Researcher: The target is a DUF2777 domain-containing protein from Bacillaceae, with this sequence: MYSSKRADLLLNQKRSYVIGLIEVTNEQYVIYDDMNDELHLLEEIQDNYLEILSPHGWKPGEWLGLGKVKTELGFTSLHCGDTVRIRKRLPIALDEMLKELRDETFMRLIRQLNSLSFSPFDCIYSYNHLLFLKNKVHKKGVSFYQFDNENTICGLQHHFERGVHCSDRFEFTTSLGERGLISSKY

The starting design is a 64-residue minibinder: NKSKRRRKTRVVGTLTADYENAKGEKKRFTVPVDFKTSDPDLIPAIVASITYNFLKSVAFYASQ

The predicted pose of the binder on its target:
Amino acid sequence: MYSSKRADLLLNQKRSYVIGLIEVTNEQYVIYDDMNDELHLLEEIQDNYLEILSPHGWKPGEWLGLGKVKTELGFTSLHCGDTVRIRKRLPIALDEMLKELRDETFMRLIRQLNSLSFSPFDCIYSYNHLLFLKNKVHKKGVSFYQFDNENTICGLQHHFERGVHCSDRFEFTTSLGERGLISSKY
Amino acid sequence: NKSKRRRKTRVVGTLTADYENAKGEKKRFTVPVDFKTSDPDLIPAIVASITYNFLKSVAFYASQ
């Protein structure tokens, strides 16, 4: 669970939605994401929050179950073939890394990603070595992540140490030759 | 910007390295590669970046 400051920052990140079509099978409502060939259960969406595509744009709503959605204009029903969008979830490996960081380091990391034109929701590949070290007293290793913002890519390498002293070093490299470095000790 | 939505291309594979650490012990490091991209022309750059970071990790583990 993120603090309110971190949650607000993540809610405002670009490319943070999955768009798909409503399918109904055996009274189960799912969203088919044809871009990724994935199904998402409406009963499992974050905060019961979705948006429905209408002639006037995306309309926010609260999923109530059994095909019902509460919008600002009242109650409505979802039908097969309706286009909706839901908030993306971060990959687990990235999400756990972000949660483990101190606030200052978290903010610097997100700002650096944004300055290079990336969102944490652009993550297409993640390897979080720290998760494999949870039961160790002294933890030291290298994690890495890959981002794709639909125009360019960014590689991120995370060198960490957790023990008597803690450190993080984040090295960013984009396909356009841009580089970034964040270093933190505590 | 696209005039038509295009299904993403999925790339699936593995990276494996055998190495000897500083203590002379033989070790193996393996990670899966599984990602999707909307632009297939980016695949070499994405794979190169993942491979580079994988090998930097191997170099770190070999120094331990």

Where does it sit?

Modeller: Mostly against the target's strands. The binder's helix lies across target residues including Val142, Phe144, Gln146, Ile153 and Gln157, while its second strand runs beside the target's Ile124, Tyr125 and Tyr127. Its basic N-terminal loop reaches the target's acidic Asp34 and Asp37. All structures here are computed, so every effect on binding is a prediction, not a measurement.

Researcher: What do R7W, K36S and S49Y do to the starting design?

Modeller: The mutant is predicted to bind worse. The binder's loop loses its salt bridge to the target's Asp37, and its second strand loses one to Glu38. Tyr49 in the helix reaches more target surface, including the backbone of Thr174 and Ser175, but gives up serine's hydrogen bond to Gln146. The starting design remains the parent.

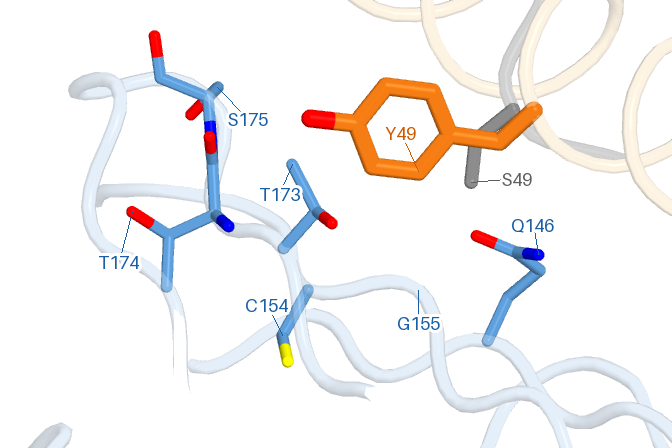
S49Y near the target's Gln146, Thr174 and Ser175, with the old side chain gray, the new one orange and target residues blue. Each close-up shows one of several predicted models, with close polar atoms joined by dashes; the description keeps to bonds found in a majority of the models.

Researcher: And R7E with A45D?

Modeller: Predicted binding is about the same, so neither is kept. The binder's Asp45 rests against the target's Ile153 as alanine does. The salt bridges to the target's Asp37 and Glu38 disappear again, which suggests they are dispensable.

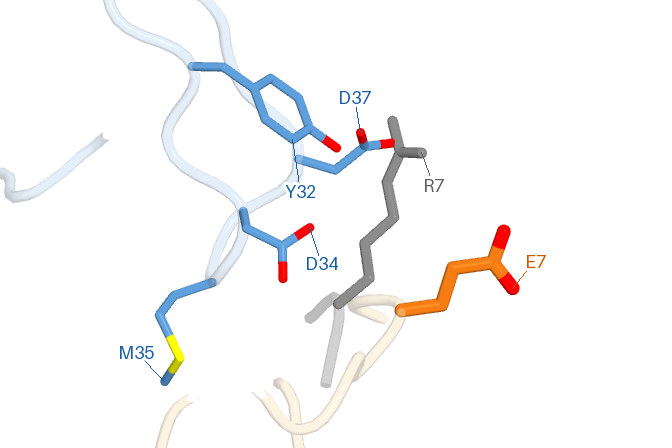
R7E with the target's Asp34, Met35 and Asp37.

Researcher: How about V31I, F35H and S38D?

Modeller: This mutant is predicted to bind far worse, and its placement is too uncertain to read contacts from. In the parent, Val31 and Phe35 on the second strand cover the target's Tyr127 and Ile124. Loop residue Ser38 lies near the target's Asp148 and Glu150, where an aspartate might be repelled, but no single cause can be assigned.

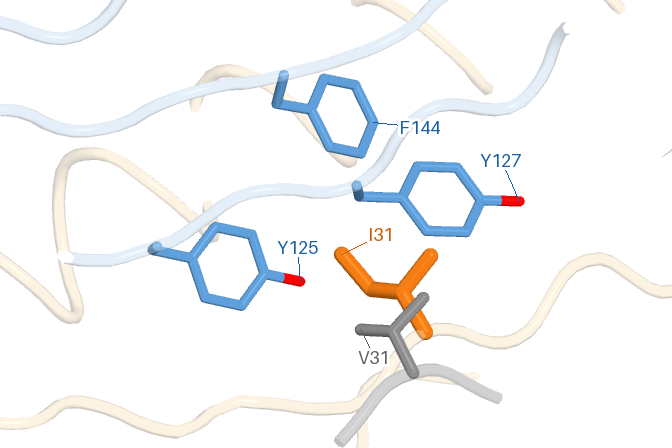
V31I with the target's Tyr125, Tyr127 and Phe144.

Researcher: What about R5Q, N53H and S57M?

Modeller: Together they are predicted to bind worse. The binder's loop loses Arg5's salt bridge to the target's Asp34. In the helix, His53 adds a hydrogen bond to the target's Gln157, and Met57 reaches Tyr127 and Val142. The lost charge or methionine's bulk may outweigh those gains.

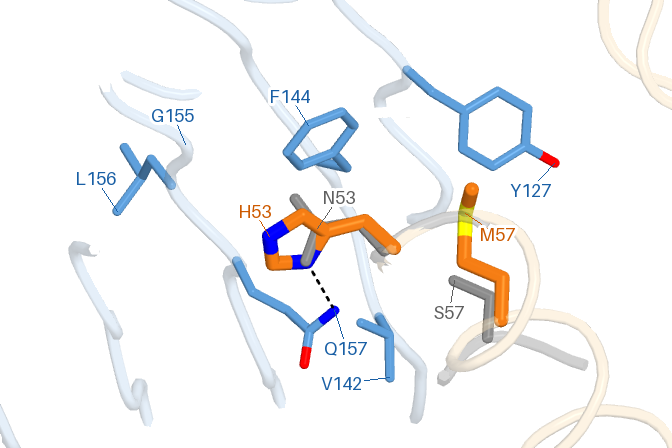
N53H and S57M with the target's Tyr127, Val142, Phe144 and Gln157.

Researcher: And N53H paired with K56R?

Modeller: That pair is predicted to bind better and becomes the parent. The binder's His53 keeps asparagine's contact with the target's Phe144 and its backbone hydrogen bond to Gln157, while adding a side-chain bond there and touching Gly155. Arg56 preserves lysine's links to the target's Gln157 and Glu171. Histidine, both flat and polar, plausibly suits this mixed surface, though the credit is shared.

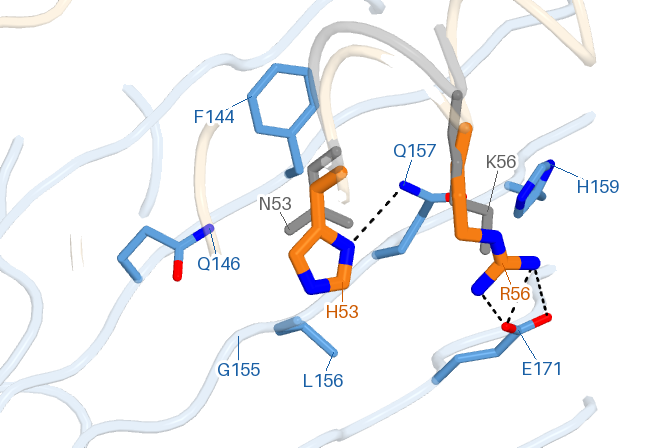
N53H and K56R with the target's Phe144, Gly155, Gln157 and Glu171.

Researcher: What happens with D34R and S57A?

Modeller: The prediction hardly moves, and the parent stays. Binder position 34 only grazes the target's Ile124 and Tyr125 with either charge, and Ala57 meets the target's Val142 just as serine does.

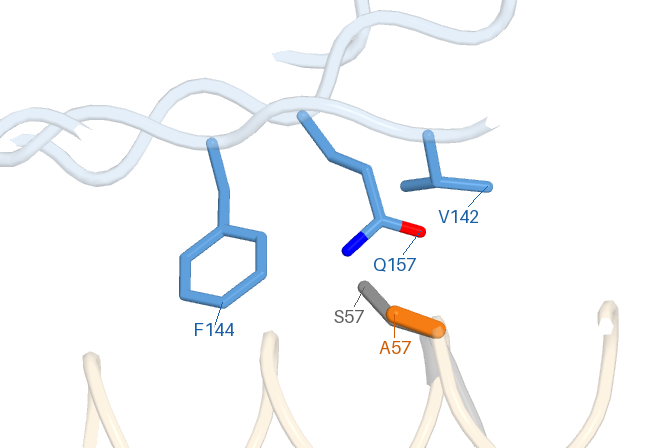
S57A with the target's Val142, Phe144 and Gln157.

Researcher: And K8A, F29M and F60L?

Modeller: They give a mutant predicted to bind worse. The binder's Ala8 retains only a backbone hydrogen bond to the target's Met35, while Met29 still meets Tyr127. Late in the helix, Phe60 spreads over the target's Lys140, Gly141, Val142 and His159, a patch leucine scarcely reaches. Losing that broad ring is a plausible cost.

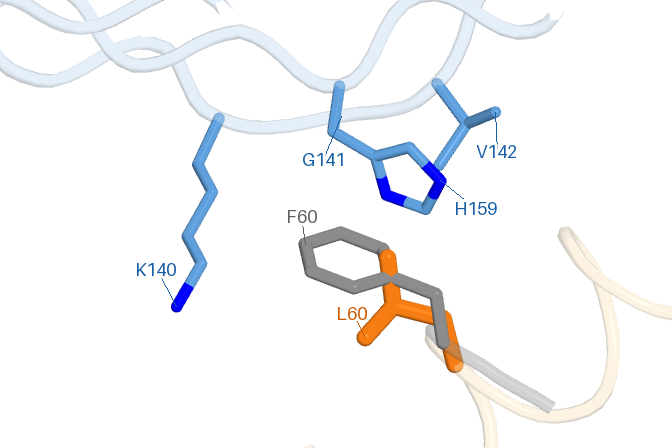
F60L with the target's Lys140, Gly141, Val142 and His159.

Researcher: What do K2R, V12T and L42K do?

Modeller: This mutant is predicted to bind better, and all three are carried forward. In the helix, Leu42 leans on the target's Asn151, whereas Lys42 forms a salt bridge with Asp148. Binder positions 2 and 12 stay off the target, so the charge pairing is the likeliest explanation, though it is not isolated.

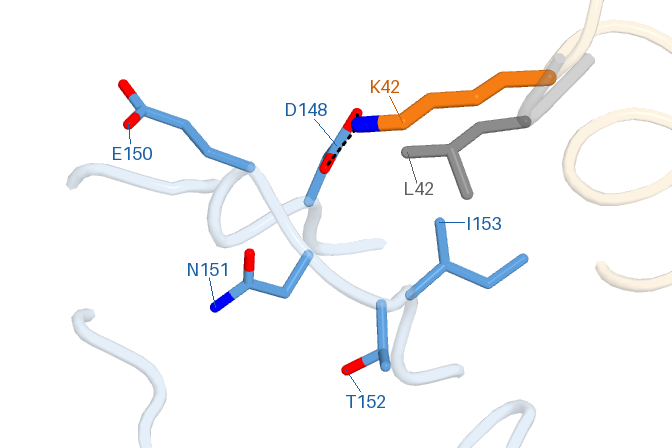
L42K with the target's Asp148, Glu150 and Asn151.

Researcher: How do F29M, S38K and S57D compare?

Modeller: They are predicted to bind far worse. The binder's Met29 keeps contact with the target's Tyr127, and Lys38 only brushes the surface. Asp57 hydrogen-bonds to the target's Gln157, but puts a charge against nonpolar Val142 and Phe144, and the binder's His53 loses its backbone bond. Burying that carboxylate may be costly.

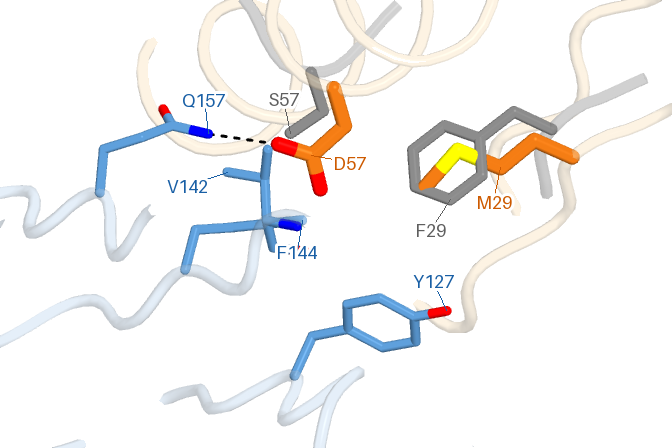
S57D and F29M with the target's Tyr127, Val142, Phe144 and Gln157.

Researcher: And D34K, K42Q and I46Y?

Modeller: Here the mutant is predicted to bind far worse. Binder position 34 remains peripheral, but Gln42 loses the salt bridge to the target's Asp148. Tyr46 hydrogen-bonds to that aspartate instead, while occupying isoleucine's place against the target's Ile124 and Ile153. A neutral bond may be a poor substitute, or the ring may fit badly.

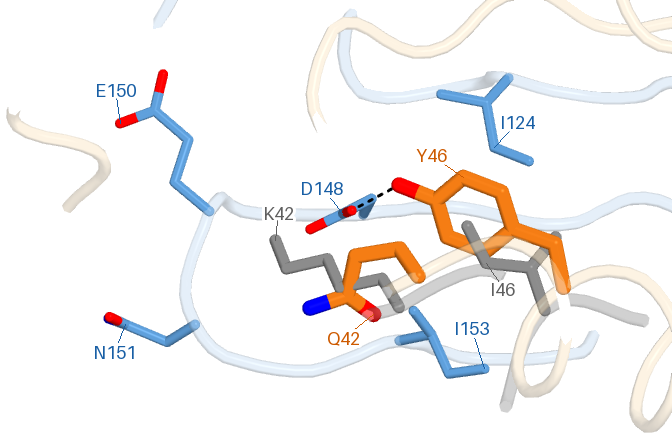
I46Y and K42Q with the target's Ile124, Asp148 and Ile153.

Researcher: What about R7H with H53F?

Modeller: The pair is predicted to bind far worse. The binder's His7 lets go of the target's Asp37, a loss tolerated earlier. Phe53 still covers the target's Phe144 and Gly155, but both the backbone and side-chain bonds to Gln157 vanish. I suspect the larger, rigid, nonpolar ring disturbs the helix's seating.

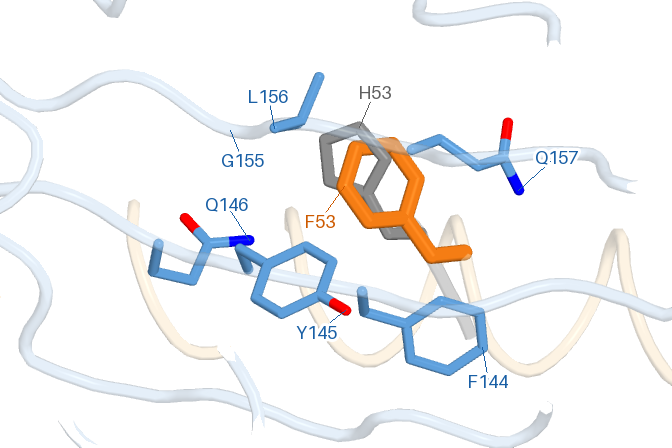
H53F with the target's Phe144, Gly155, Leu156 and Gln157.

Researcher: And Y19F, S57A and A59D?

Modeller: This combination is predicted to bind better, making it the new parent. The contacts don't explain why. Binder positions 19, in the first strand, and 59, in the helix, make no lasting target contact. Ala57 touches the target's Val142 as before, and already appeared in a mutant with no predicted gain.

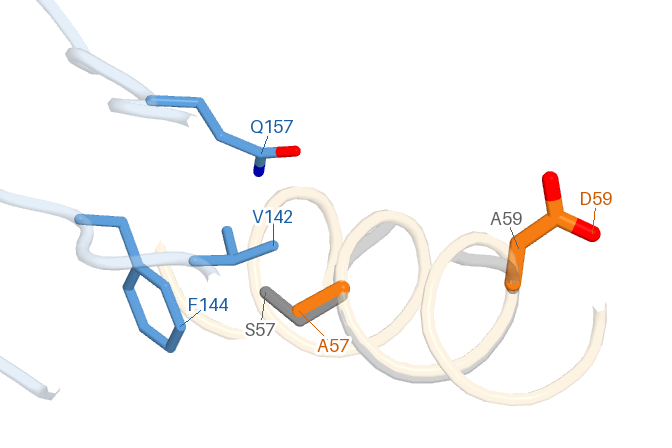
S57A and A59D with the target's Val142, Phe144 and Gln157.

Researcher: What follows from K8H and I50L?

Modeller: The mutant is predicted to bind worse. The binder's His8 trades a hydrogen bond to the target's Asn36 for one to the backbone of Asp34. Leu50 in the helix keeps isoleucine's partners, the target's Tyr125 and Gln146. Binder residues Phe29, Arg56 and Phe60 each lose some contact, perhaps reflecting a subtly poorer fit.

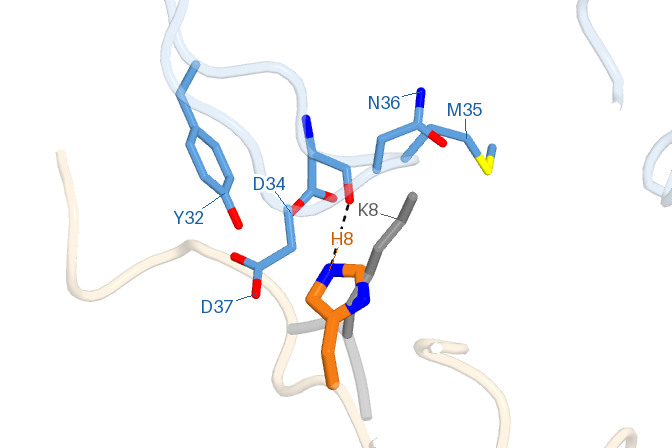
K8H with the target's Asp34, Asn36 and Asp37.

Researcher: How about R6M and H53M?

Modeller: Predicted binding is essentially unchanged, so the parent stands. The binder's Met6 finds the target's Met35. Met53 loses histidine's side-chain bond to the target's Gln157, but keeps the backbone bond and adds contact with Leu156. So the side-chain bond seems replaceable, and a flexible chain may fit where phenylalanine struggles.

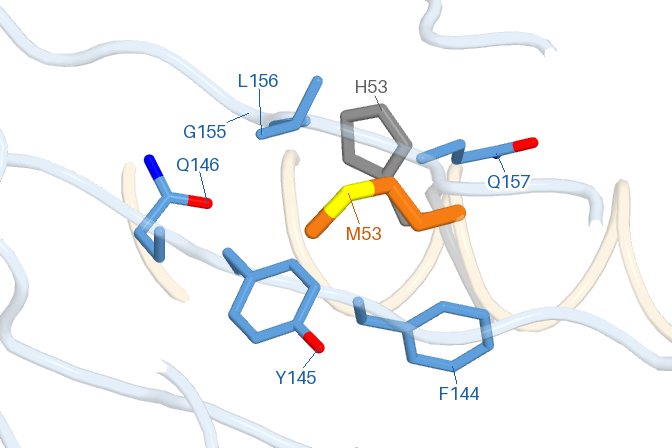
H53M with the target's Phe144, Gly155, Leu156 and Gln157.

Researcher: And K36E, S49F and H53Q?

Modeller: That mutant is predicted to bind far worse. The binder's Gln53 preserves histidine's bonds, and Glu36 gives up only a faint contact. Phe49 replaces serine's bond to the target's Gln146 with broad nonpolar contact, but the binder shifts, with Lys42 and Ile46 slipping from the target's Asp148 and Ile153. The ring may act as a wedge, consistent with the Tyr49 mutant.

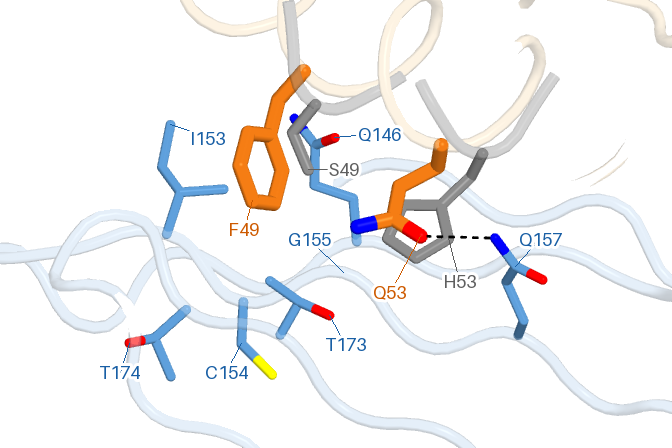
H53Q and S49F with the target's Gln146, Ile153, Gly155 and Gln157.

Researcher: What do K4R, K36E and Y61L do?

Modeller: They are predicted to bind worse. Binder positions 4 and 36 have little or no target contact to lose. Tyr61, near the helix's end, lies against the target's His129, Gly141 and Val142, hydrogen-bonding to His129 and the Val142 backbone. Leucine lacks both the ring and the hydroxyl and only skims Val142, probably explaining the drop.

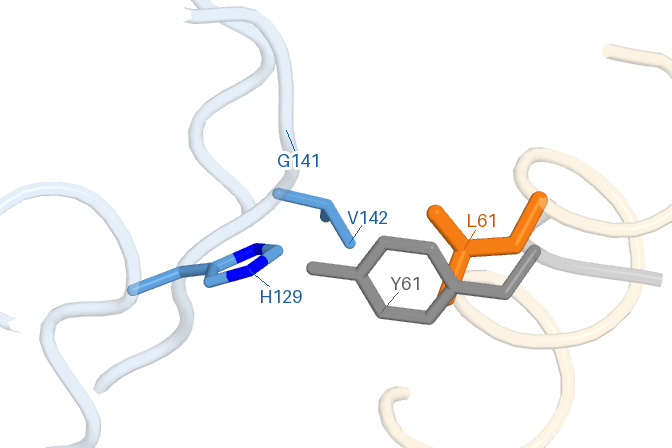
Y61L with the target's His129, Gly141 and Val142.

Researcher: And A45V, R56M and F60Y?

Modeller: These are predicted to bind about as well as the parent, and are not kept. The binder's Val45 sits more closely against the target's Ile153. Met56 still touches the target's Gln157 but loses the Glu171 salt bridge, while Tyr60 covers Val142 and His159 but leaves Lys140. Gains and losses may cancel.

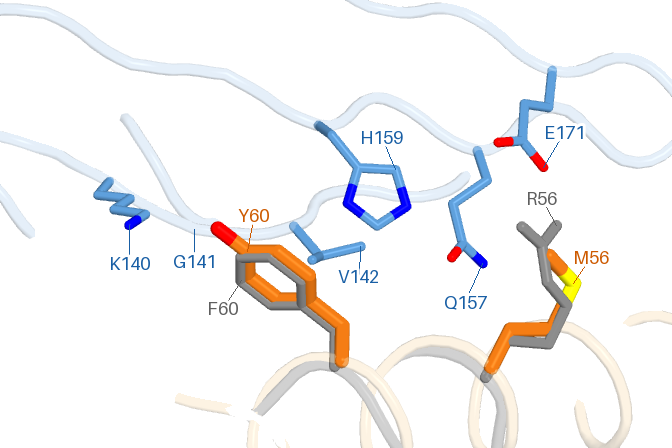
F60Y and R56M with the target's Lys140, Val142, Gln157, His159 and Glu171.

Researcher: Which design is best overall?

Modeller: The one carrying K2R, V12T, Y19F, L42K, N53H, K56R, S57A and A59D. It has a confidently modelled interface and is predicted to bind far better than the start: NRSKRRRKTRVTGTLTADFENAKGEKKRFTVPVDFKTSDPDKIPAIVASITYHFLRAVDFYASQ

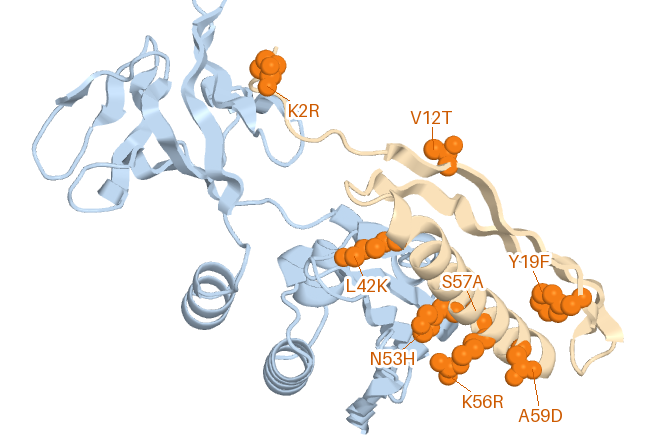
The final complex, with the target pale blue, the binder pale orange and side chains that differ from the start as orange spheres.

Researcher: What does this target want from a binder?

Modeller: The predictions favor a closely seated helix, though grouped mutations leave individual contributions uncertain. At one end, they favor binder Lys42 opposite the target's Asp148, with Ile46 against its Ile124 and Ile153. In the middle, they favor small Ser49 and branched Ile50 by the target's Gln146, histidine or methionine at 53 over its Phe144 and Gln157, and a small, uncharged residue at 57. Binder Arg56 pairs with the target's Glu171, but appears replaceable. At the other end, they favor an aromatic ring at 60 and tyrosine at 61, around the target's Val142 and His129. Alongside, the binder's Phe29 and Val31 cover the target's Tyr127, and its Pro32 backbone bonds to Tyr125.

The changes to avoid are those found in mutants predicted to bind worse: large rings at binder positions 46 and 49, phenylalanine at 53, aspartate or methionine at 57, and leucine at 60 or 61. Touching more of the target does not by itself improve predicted binding.